# Designing an antibody Fv against a Microbacterium SH3b domain-containing protein

The target is an SH3b domain-containing protein from Microbacterium; the sequence used may be one domain of it.

Target sequence: MVPSVPDATTVDPAYQLQANLVVTAYKICTGLNGYRTKLGALPESLTVSDDGRISGPGGTLSVVLPAYMRISYVPNAPDGTAYVTVADSESGMAMSCVKSGEQGWIANN

Starting design, an Fv with VH and VL each numbered sequentially from its first residue: VH: EVQLVESGGGLVQPGGSLRLSCAASGFTFDDYLMHWVRQAPGKGLEWVASIFPPISLISYADSVKGRFTISADTSKNTAYLQMNSLRAEDTAVYYCARDEWFKFDYWGQGTLVTVSS VL: DIQMTQSPSSLSASVGDRVTITCRASQSISSGLAWYQQKPGKAPKLLIYSASFLQSGVPSRFSGSRSGTDFTLTISSLQPEDFATYYCQQGWSNPLTFGQGTKVEIK

Structure prediction before any mutation:
Amino acid sequence: MVPSVPDATTVDPAYQLQANLVVTAYKICTGLNGYRTKLGALPESLTVSDDGRISGPGGTLSVVLPAYMRISYVPNAPDGTAYVTVADSESGMAMSCVKSGEQGWIANN
Amino acid sequence: EVQLVESGGGLVQPGGSLRLSCAASGFTFDDYLMHWVRQAPGKGLEWVASIFPPISLISYADSVKGRFTISADTSKNTAYLQMNSLRAEDTAVYYCARDEWFKFDYWGQGTLVTVSS
Amino acid sequence: DIQMTQSPSSLSASVGDRVTITCRASQSISSGLAWYQQKPGKAPKLLIYSASFLQSGVPSRFSGSRSGTDFTLTISSLQPEDFATYYCQQGWSNPLTFGQGTKVEIK
Repeated sequence: MVPSVPDATTVDPAYQLQANLVVTAYKICTGLNGYRTKLGALPESLTVSDDGRISGPGGTLSVVLPAYMRISYVPNAPDGTAYVTVADSESGMAMSCVKSGEQGWIANN
Repeated sequence: EVQLVESGGGLVQPGGSLRLSCAASGFTFDDYLMHWVRQAPGKGLEWVASIFPPISLISYADSVKGRFTISADTSKNTAYLQMNSLRAEDTAVYYCARDEWFKFDYWGQGTLVTVSS
Repeated sequence: DIQMTQSPSSLSASVGDRVTITCRASQSISSGLAWYQQKPGKAPKLLIYSASFLQSGVPSRFSGSRSGTDFTLTISSLQPEDFATYYCQQGWSNPLTFGQGTKVEIK
């Protein structure tokens, strides 16, 4: 099962997630929900500017991606799911959000 | 204009308690990691605690774990540091700072905590 | 815990000098390093973030660079207002840690 937006009470202590990774994933998930609410659809793609700002064709998510993190966005996977993954390049730790029907994005490790 | 204002510092005896406040204005408090950082007189900077209020994500330095509690009231745009079982080595200026992905871009003016008999 | 070893602990320089301050992390922190300036009685002020990015409003004479776990803050031509204490800080891993500081004094 995929939990909702990142929540410290649902984070497994054994995984030792960095605060910035969790916060970044939370902001992206929230930004995608906001984008969908304002524009009626998820963005087809995401771009990251040189200073780390994340945006879709219809506007910004109001989120900054740290230089050492990477983002992978799959809005329409073949199985009908959609997700975004934020990963720390050096440690390999990651946090992802999965689209859960009409309820929006749910964070999962 | 972004502002952070600390308050609640003062003189307290060892073993005593004190509650610091960090009032934020000019930005949406629950979009940022907030930190407490302290500086003992004539010394360097030491991180104390962090909170990301929307999901209650909290972390502490080992030197304060179990004695200090960070919290936030998002309706008041304010973070708090409850300091219990205070020791002489806790004497410092306490700053709150806003974090946007590893940069503490705004700091308050600091509030002095003195722990002495 | 990640130790940040800053050097030198102090230096004396003249206006116009090129000043270099280094900071070494005890293990990889990627580019998760910031530089701060602090003047007596004041809060720290952010200069450089993510190792090499200049904060808005900071003069271009300040620059940062990274080589592995070694980080450098450079002031290309020291000005009177630059006499201060400088700190590096890693924000990669808890506990967040600062270097011990470098005091830049007038010669």

Every structure and every binding outcome described here is a computer prediction; none has been measured.

## CDR-L1 and CDR-L3 over N20, Y68 and E90

Round 1 makes four changes in VL: S31V/G91H/W92L/S93R. In the starting design, S31 in CDR-L1 has no steady target contact. In CDR-L3, G91 makes a backbone H-bond to target N20, W92 makes a backbone H-bond to Q18 and packs against Y68, D88 and E90, and S93 only grazes Q18. The predicted effect is positive, and this design becomes the template. H91 keeps the backbone bond to N20 and adds one from its side chain, L92 still covers Y68 and E90, and R93 lies lightly along L17, Q18, E90 and S91. V31 still touches nothing steadily. The pose also shifts, costing VL R66 its salt bridge with E90 and VH I55 its backbone bond with A8. The second bond to N20 may help, but four changes came together and none can be credited alone.

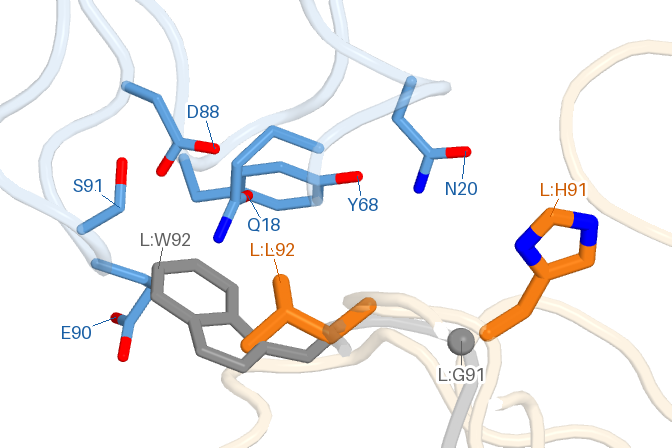
Close-up of VL W92L and G91H, with old side chains in gray, new ones in orange and target residues including N20, Y68 and E90 in blue. The close-ups each come from a single predicted structure, whose polar contacts are dashed; a bond that most other predictions lack is treated as absent in the text.

Round 2 changes VL R93Y. In the template, R93 makes only light contact with L17, Q18, E90 and S91 of the target. The variant is predicted to rank far lower, so R93 stays. With Y93, the modelled complex no longer settles into a dependable pose. A likely factor is charge: arginine is positive and sits near the negative E90, while tyrosine is neutral.

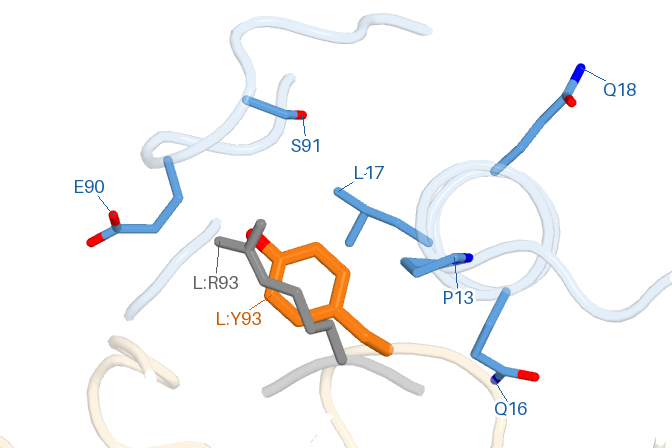
Close-up of VL R93Y near target residues L17, Q18 and E90.

## CDR-H3, CDR-L1 and CDR-H2 around the helix

Round 3 moves to CDR-H3 with VH F102W. F102 packs against target N20 and P66. W102 is predicted to rank lower, and the template is unchanged. The larger ring reaches more of the target, touching V23 and T24 as well as N20 and P66, so the contact list does not explain the drop. Perhaps the extra bulk fits less comfortably here.

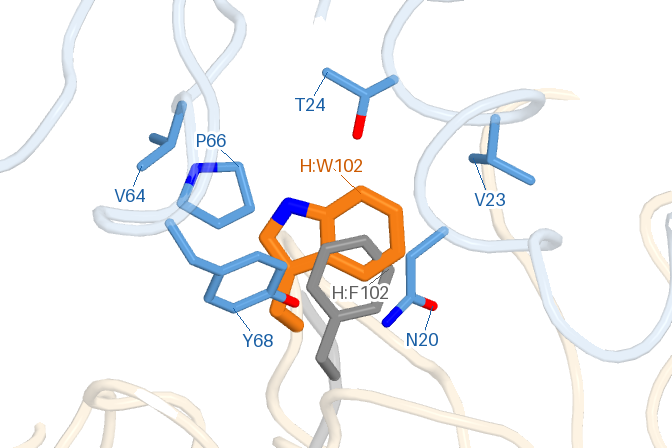
Close-up of VH F102W beside target residues N20, V23, T24 and P66.

Round 4 tries VL S30G in CDR-L1, where S30 packs against target Y68 and E90. The predicted effect is strongly negative, and S30 is kept. G30 merely brushes E90, and neighboring L92 loses its packing on E90 too. Glycine has no side chain, which probably leaves this patch of the target poorly covered.

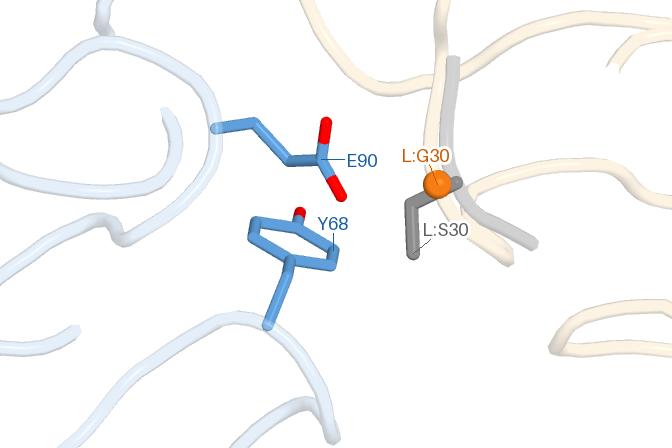
Close-up of VL S30G next to target residues Y68 and E90.

Round 5 tests VH F52Y in CDR-H2. F52 packs against V23, Y26 and K27 on a target helix. Y52 ranks lower by prediction, so the template keeps phenylalanine. The new residue packs on the same three residues, so the contacts offer no explanation. One possibility is that the added hydroxyl, a polar group, is unwelcome in a largely hydrophobic spot.

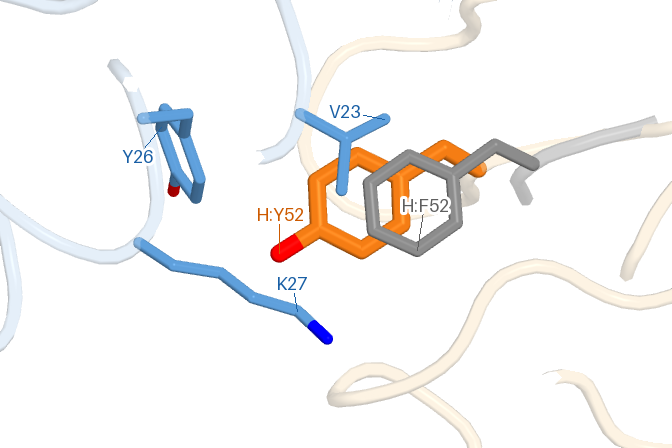
Close-up of VH F52Y over target residues V23, Y26 and K27.

## CDR-L3 against N20 and E90

Round 6 is VL L92D. L92 packs against target Y68 and E90. The model predicts a strongly negative effect, and L92 remains. No trustworthy pose emerges for D92. Aspartate gives up leucine's hydrophobic surface against Y68 and places a negative charge near the negative E90, and either could contribute.

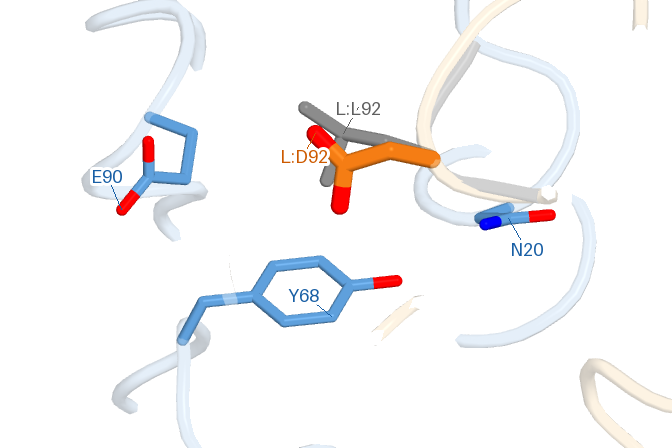
Close-up of VL L92D, laid onto the template's pose, near target residues N20, Y68 and E90.

Round 7 is VL H91T. H91 holds target N20 twice, through one backbone H-bond and one from its side chain. T91 is predicted to rank far lower, and the template carries on with histidine. The backbone bond survives while the side-chain bond disappears, even though R93 now packs on E90. Threonine is polar but shorter, so it probably cannot replace what histidine offers N20.

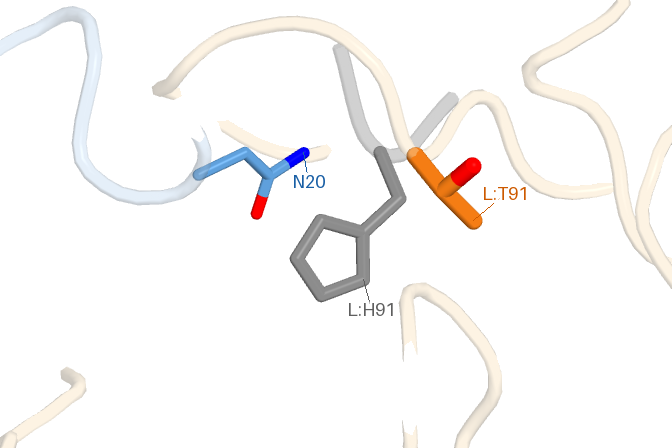
Close-up of VL H91T at target residue N20.

Round 8 returns to position 93 with VL R93D, replacing the arginine that lightly touches L17, Q18, E90 and S91. Again the predicted effect is negative, and large; R93 stays in the template. D93 has no reliable modelled pose. This change reverses the charge near E90, so repulsion is a reasonable suspect.

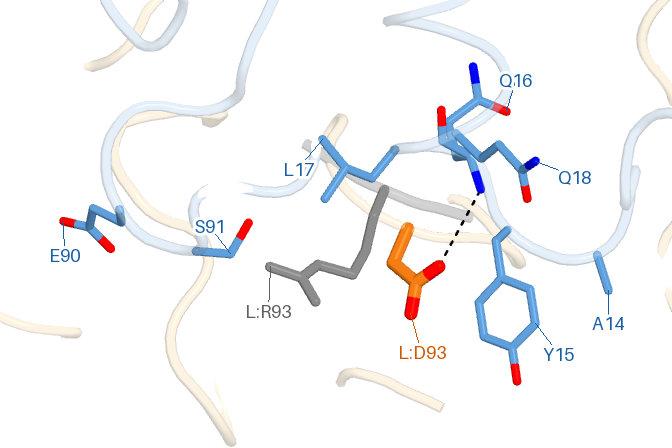
Close-up of VL R93D near target residues L17, Q18, E90 and S91.

Round 9 puts a small hydrophobic residue at the same place: VL R93V. The arginine being replaced has the same light contacts as before. V93 is predicted to rank far lower, and the template does not move. Here too the complex lacks a dependable pose. Valine, like tyrosine, removes the positive charge facing E90, which fits the idea that charge matters here more than the sparse contacts suggest.

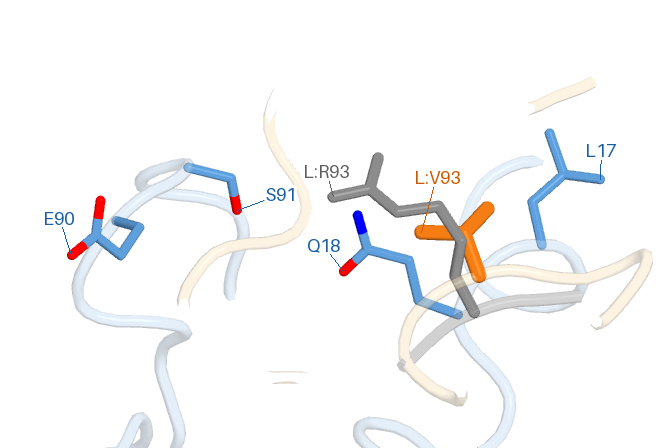
Close-up of VL R93V near target residues L17, Q18, E90 and S91.

## CDR-L1 beside E90

Round 10 revisits position 30 with VL S30D. S30 packs on target Y68 and E90. The variant ranks lower by prediction, and serine stays. D30 keeps that packing and gains an H-bond to S89, while elsewhere VH S59 packs on Q16 and VL H91 gains a backbone H-bond to Y68. Those gains apparently do not compensate. The probable cost is aspartate's negative charge close to E90, which is also negative.

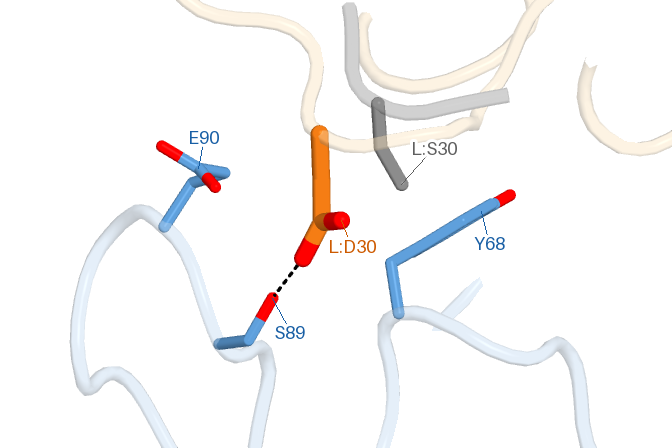
Close-up of VL S30D with target residues Y68, S89 and E90.

Round 11 stays there with VL S30H, starting from the same serine contacts with Y68 and E90. This time the predicted effect is positive, and the design with H30 becomes the template. H30 packs on A67 as well as Y68 and E90. In CDR-H3, VH W101 gains an H-bond to the backbone of V64 but loses packing on K27 and V63. Histidine is larger than serine and brings no negative charge, so broader coverage beside E90 is the likely benefit.

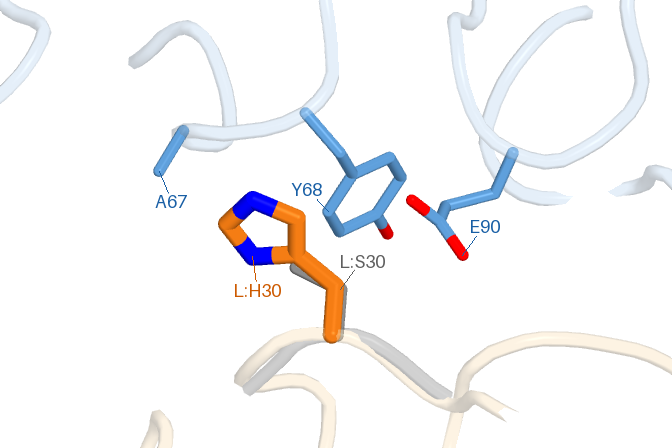
Close-up of VL S30H against target residues A67, Y68 and E90.

## Both chains across the interface

Round 12 combines changes in both chains: VH P54M/F102Y with VL H30F/N94L. In the template, P54 packs on target Y26, F102 on N20 and P66, and H30 on A67, Y68 and E90. N94 packs on L17, shares a backbone-to-backbone H-bond with it, and uses its side chain to bond the backbone of Q16. The combination is predicted to rank far lower, and the template stands. None of the four new residues has a dependable modelled position. Replacing N94 with leucine removes a polar side chain that was bonding to Q16, a plausible loss, but the changes cannot be separated.

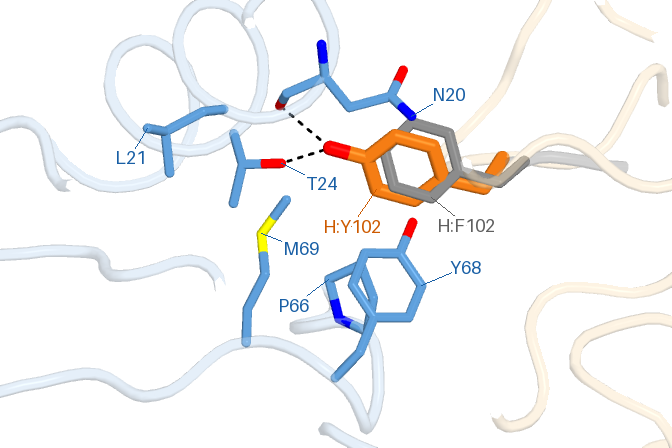
Close-up of VH F102Y near target residues N20, T24, P66 and Y68.

Round 13 joins VH L33P/I55Y to VL L92N/R93D. L33 packs on target V23, and I55 on V5 and Y26. L92 packs on Y68 and E90 and makes a backbone H-bond to N20, while the R93 side chain now bonds to the backbone of E90. The predicted effect is strongly negative, so nothing carries forward. The complex has no reliable pose. R93D ranked far lower alone in an earlier template, so it may contribute here; the shares of the other three remain unknown.

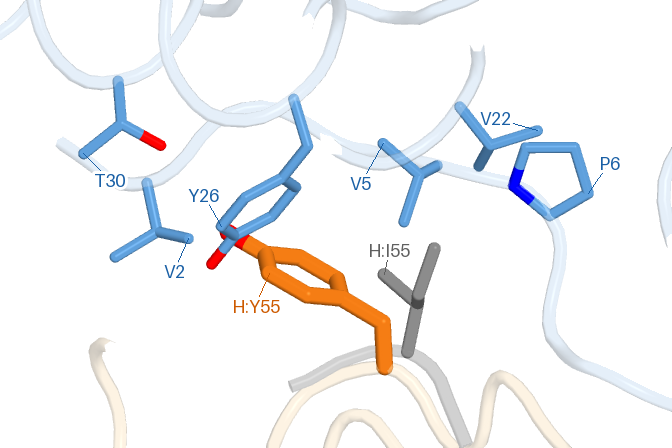
Close-up of VH I55Y, laid onto the template's pose, near target residues V5, V22 and Y26.

## CDR-H3 and CDR-L1 at the V64–A67 loop

Round 14 changes VH W101S. W101 packs on target V64 and its side chain H-bonds to that residue's backbone. The variant is predicted to rank higher, and S101 enters the template. Serine only grazes V64, and VL L92 loses its backbone H-bond to N20. On contacts alone this looks like a loss, so they do not explain the gain. Perhaps the large hydrophobic tryptophan was more burden than benefit at this edge.

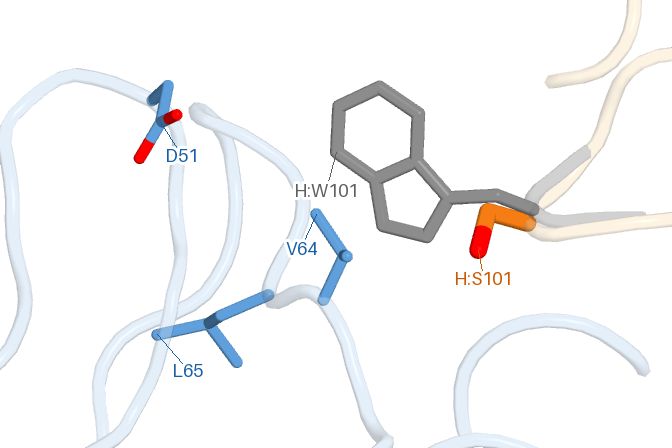
Close-up of VH W101S beside target residues V64 and L65.

Round 15 is VL V31D. V31 only skims target A67. The predicted ranking is essentially unchanged, and the template keeps valine. D31 makes equally faint contact with A67 and Y68. With so little touching the target either way, position 31 probably has little influence.

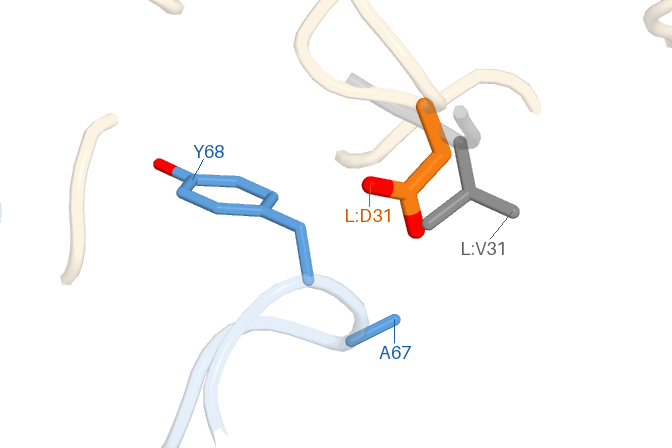
Close-up of VL V31D near target residues A67 and Y68.

## CDR-H2 and CDR-L3 along the helix

Round 16 combines VH S56G/L57M/S59E with VL R93S. S56 has no steady target contact, L57 packs on A19 and V22, and the S59 side chain H-bonds to the backbone of Q16. R93 lightly touches L17, Q18 and E90. The set is predicted to rank far lower, leaving the template as it was. The modelled pose is not dependable. Loss of the positive charge at 93 fits the earlier rounds there, though the three VH changes may matter as well.

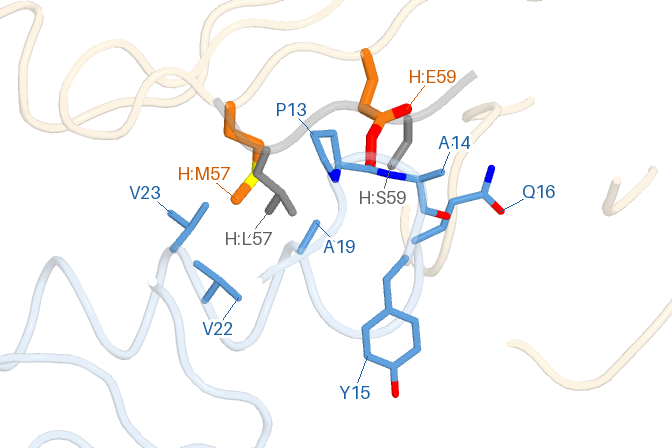
Close-up of VH L57M and S59E near target residues Q16, A19 and V22.

Round 17 combines VH P54D/L57Q with VL H91I/L92Y. P54 packs on target Y26, L57 on A19 and V22, and L92 on Y68 and E90, while H91 holds N20 through both its backbone and its side chain. The predicted effect is negative by a wide margin, and the template is retained. Once more no pose can be relied on. Isoleucine cannot make histidine's side-chain bond to N20, and the two VH changes put polar groups where hydrophobic ones had packed, but no single change can be blamed.

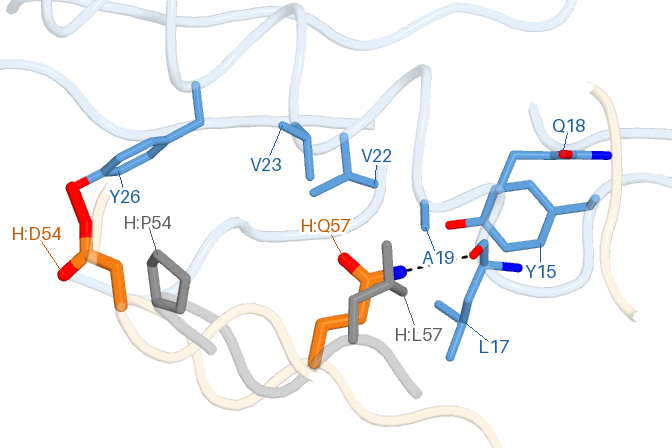
Close-up of VH L57Q and P54D along target residues A19, V22, V23 and Y26.

## The final complex

The best design overall is the template from round 14. It carries VH W101S and VL S30H/S31V/G91H/W92L/S93R, and is predicted to rank far higher than the starting design.

Final design, VH and VL: VH: EVQLVESGGGLVQPGGSLRLSCAASGFTFDDYLMHWVRQAPGKGLEWVASIFPPISLISYADSVKGRFTISADTSKNTAYLQMNSLRAEDTAVYYCARDESFKFDYWGQGTLVTVSS VL: DIQMTQSPSSLSASVGDRVTITCRASQSIHVGLAWYQQKPGKAPKLLIYSASFLQSGVPSRFSGSRSGTDFTLTISSLQPEDFATYYCQQHLRNPLTFGQGTKVEIK

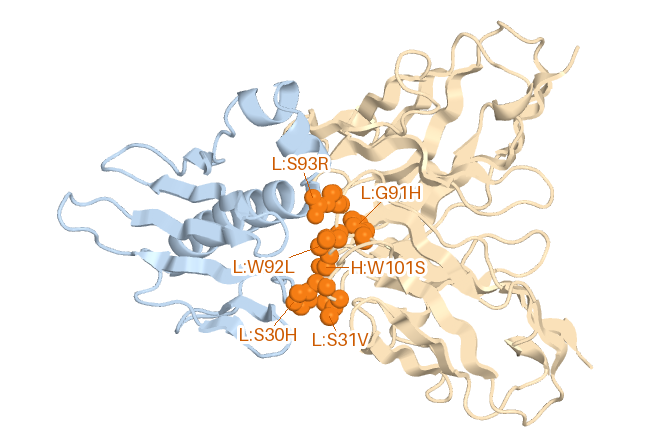
The whole final complex, with the target in pale blue, the binder in pale orange and the side chains that differ from the start as orange spheres.

## What this target wants from a binder

The predictions favor a hydrophobic VH surface along the target helix. L33, F52, P54, I55 and L57 pack around A19, V22, V23 and Y26, with I55 also reaching V5. F52 is favored over tyrosine; the others were changed only in combinations, so their individual weight is uncertain. In CDR-H3, F102 is favored over the larger tryptophan, and a small serine over tryptophan at 101, for reasons the contacts leave open.

In VL, the predictions favor H91, whose side chain and backbone both bond to N20, and L92, a hydrophobic cover for Y68. At 93 they favor arginine: tyrosine, aspartate and valine each rank far lower alone, although R93 touches the target only lightly. At 30, histidine is favored over serine, aspartate ranks below serine, and glycine falls far below it. Position 31 appears tolerant.

Polar anchors also complete the interface: VH D31 to K27, VH S59 and VL N94 to Q16, and VL S28 to E90. They are sensible to keep, though none was tested by itself.

The clearest thing to avoid is negative charge near E90: aspartate at VL 30, 92 or 93 is predicted to hurt each time. More contact is no guarantee either, since W102 touches more of the target and still ranks lower.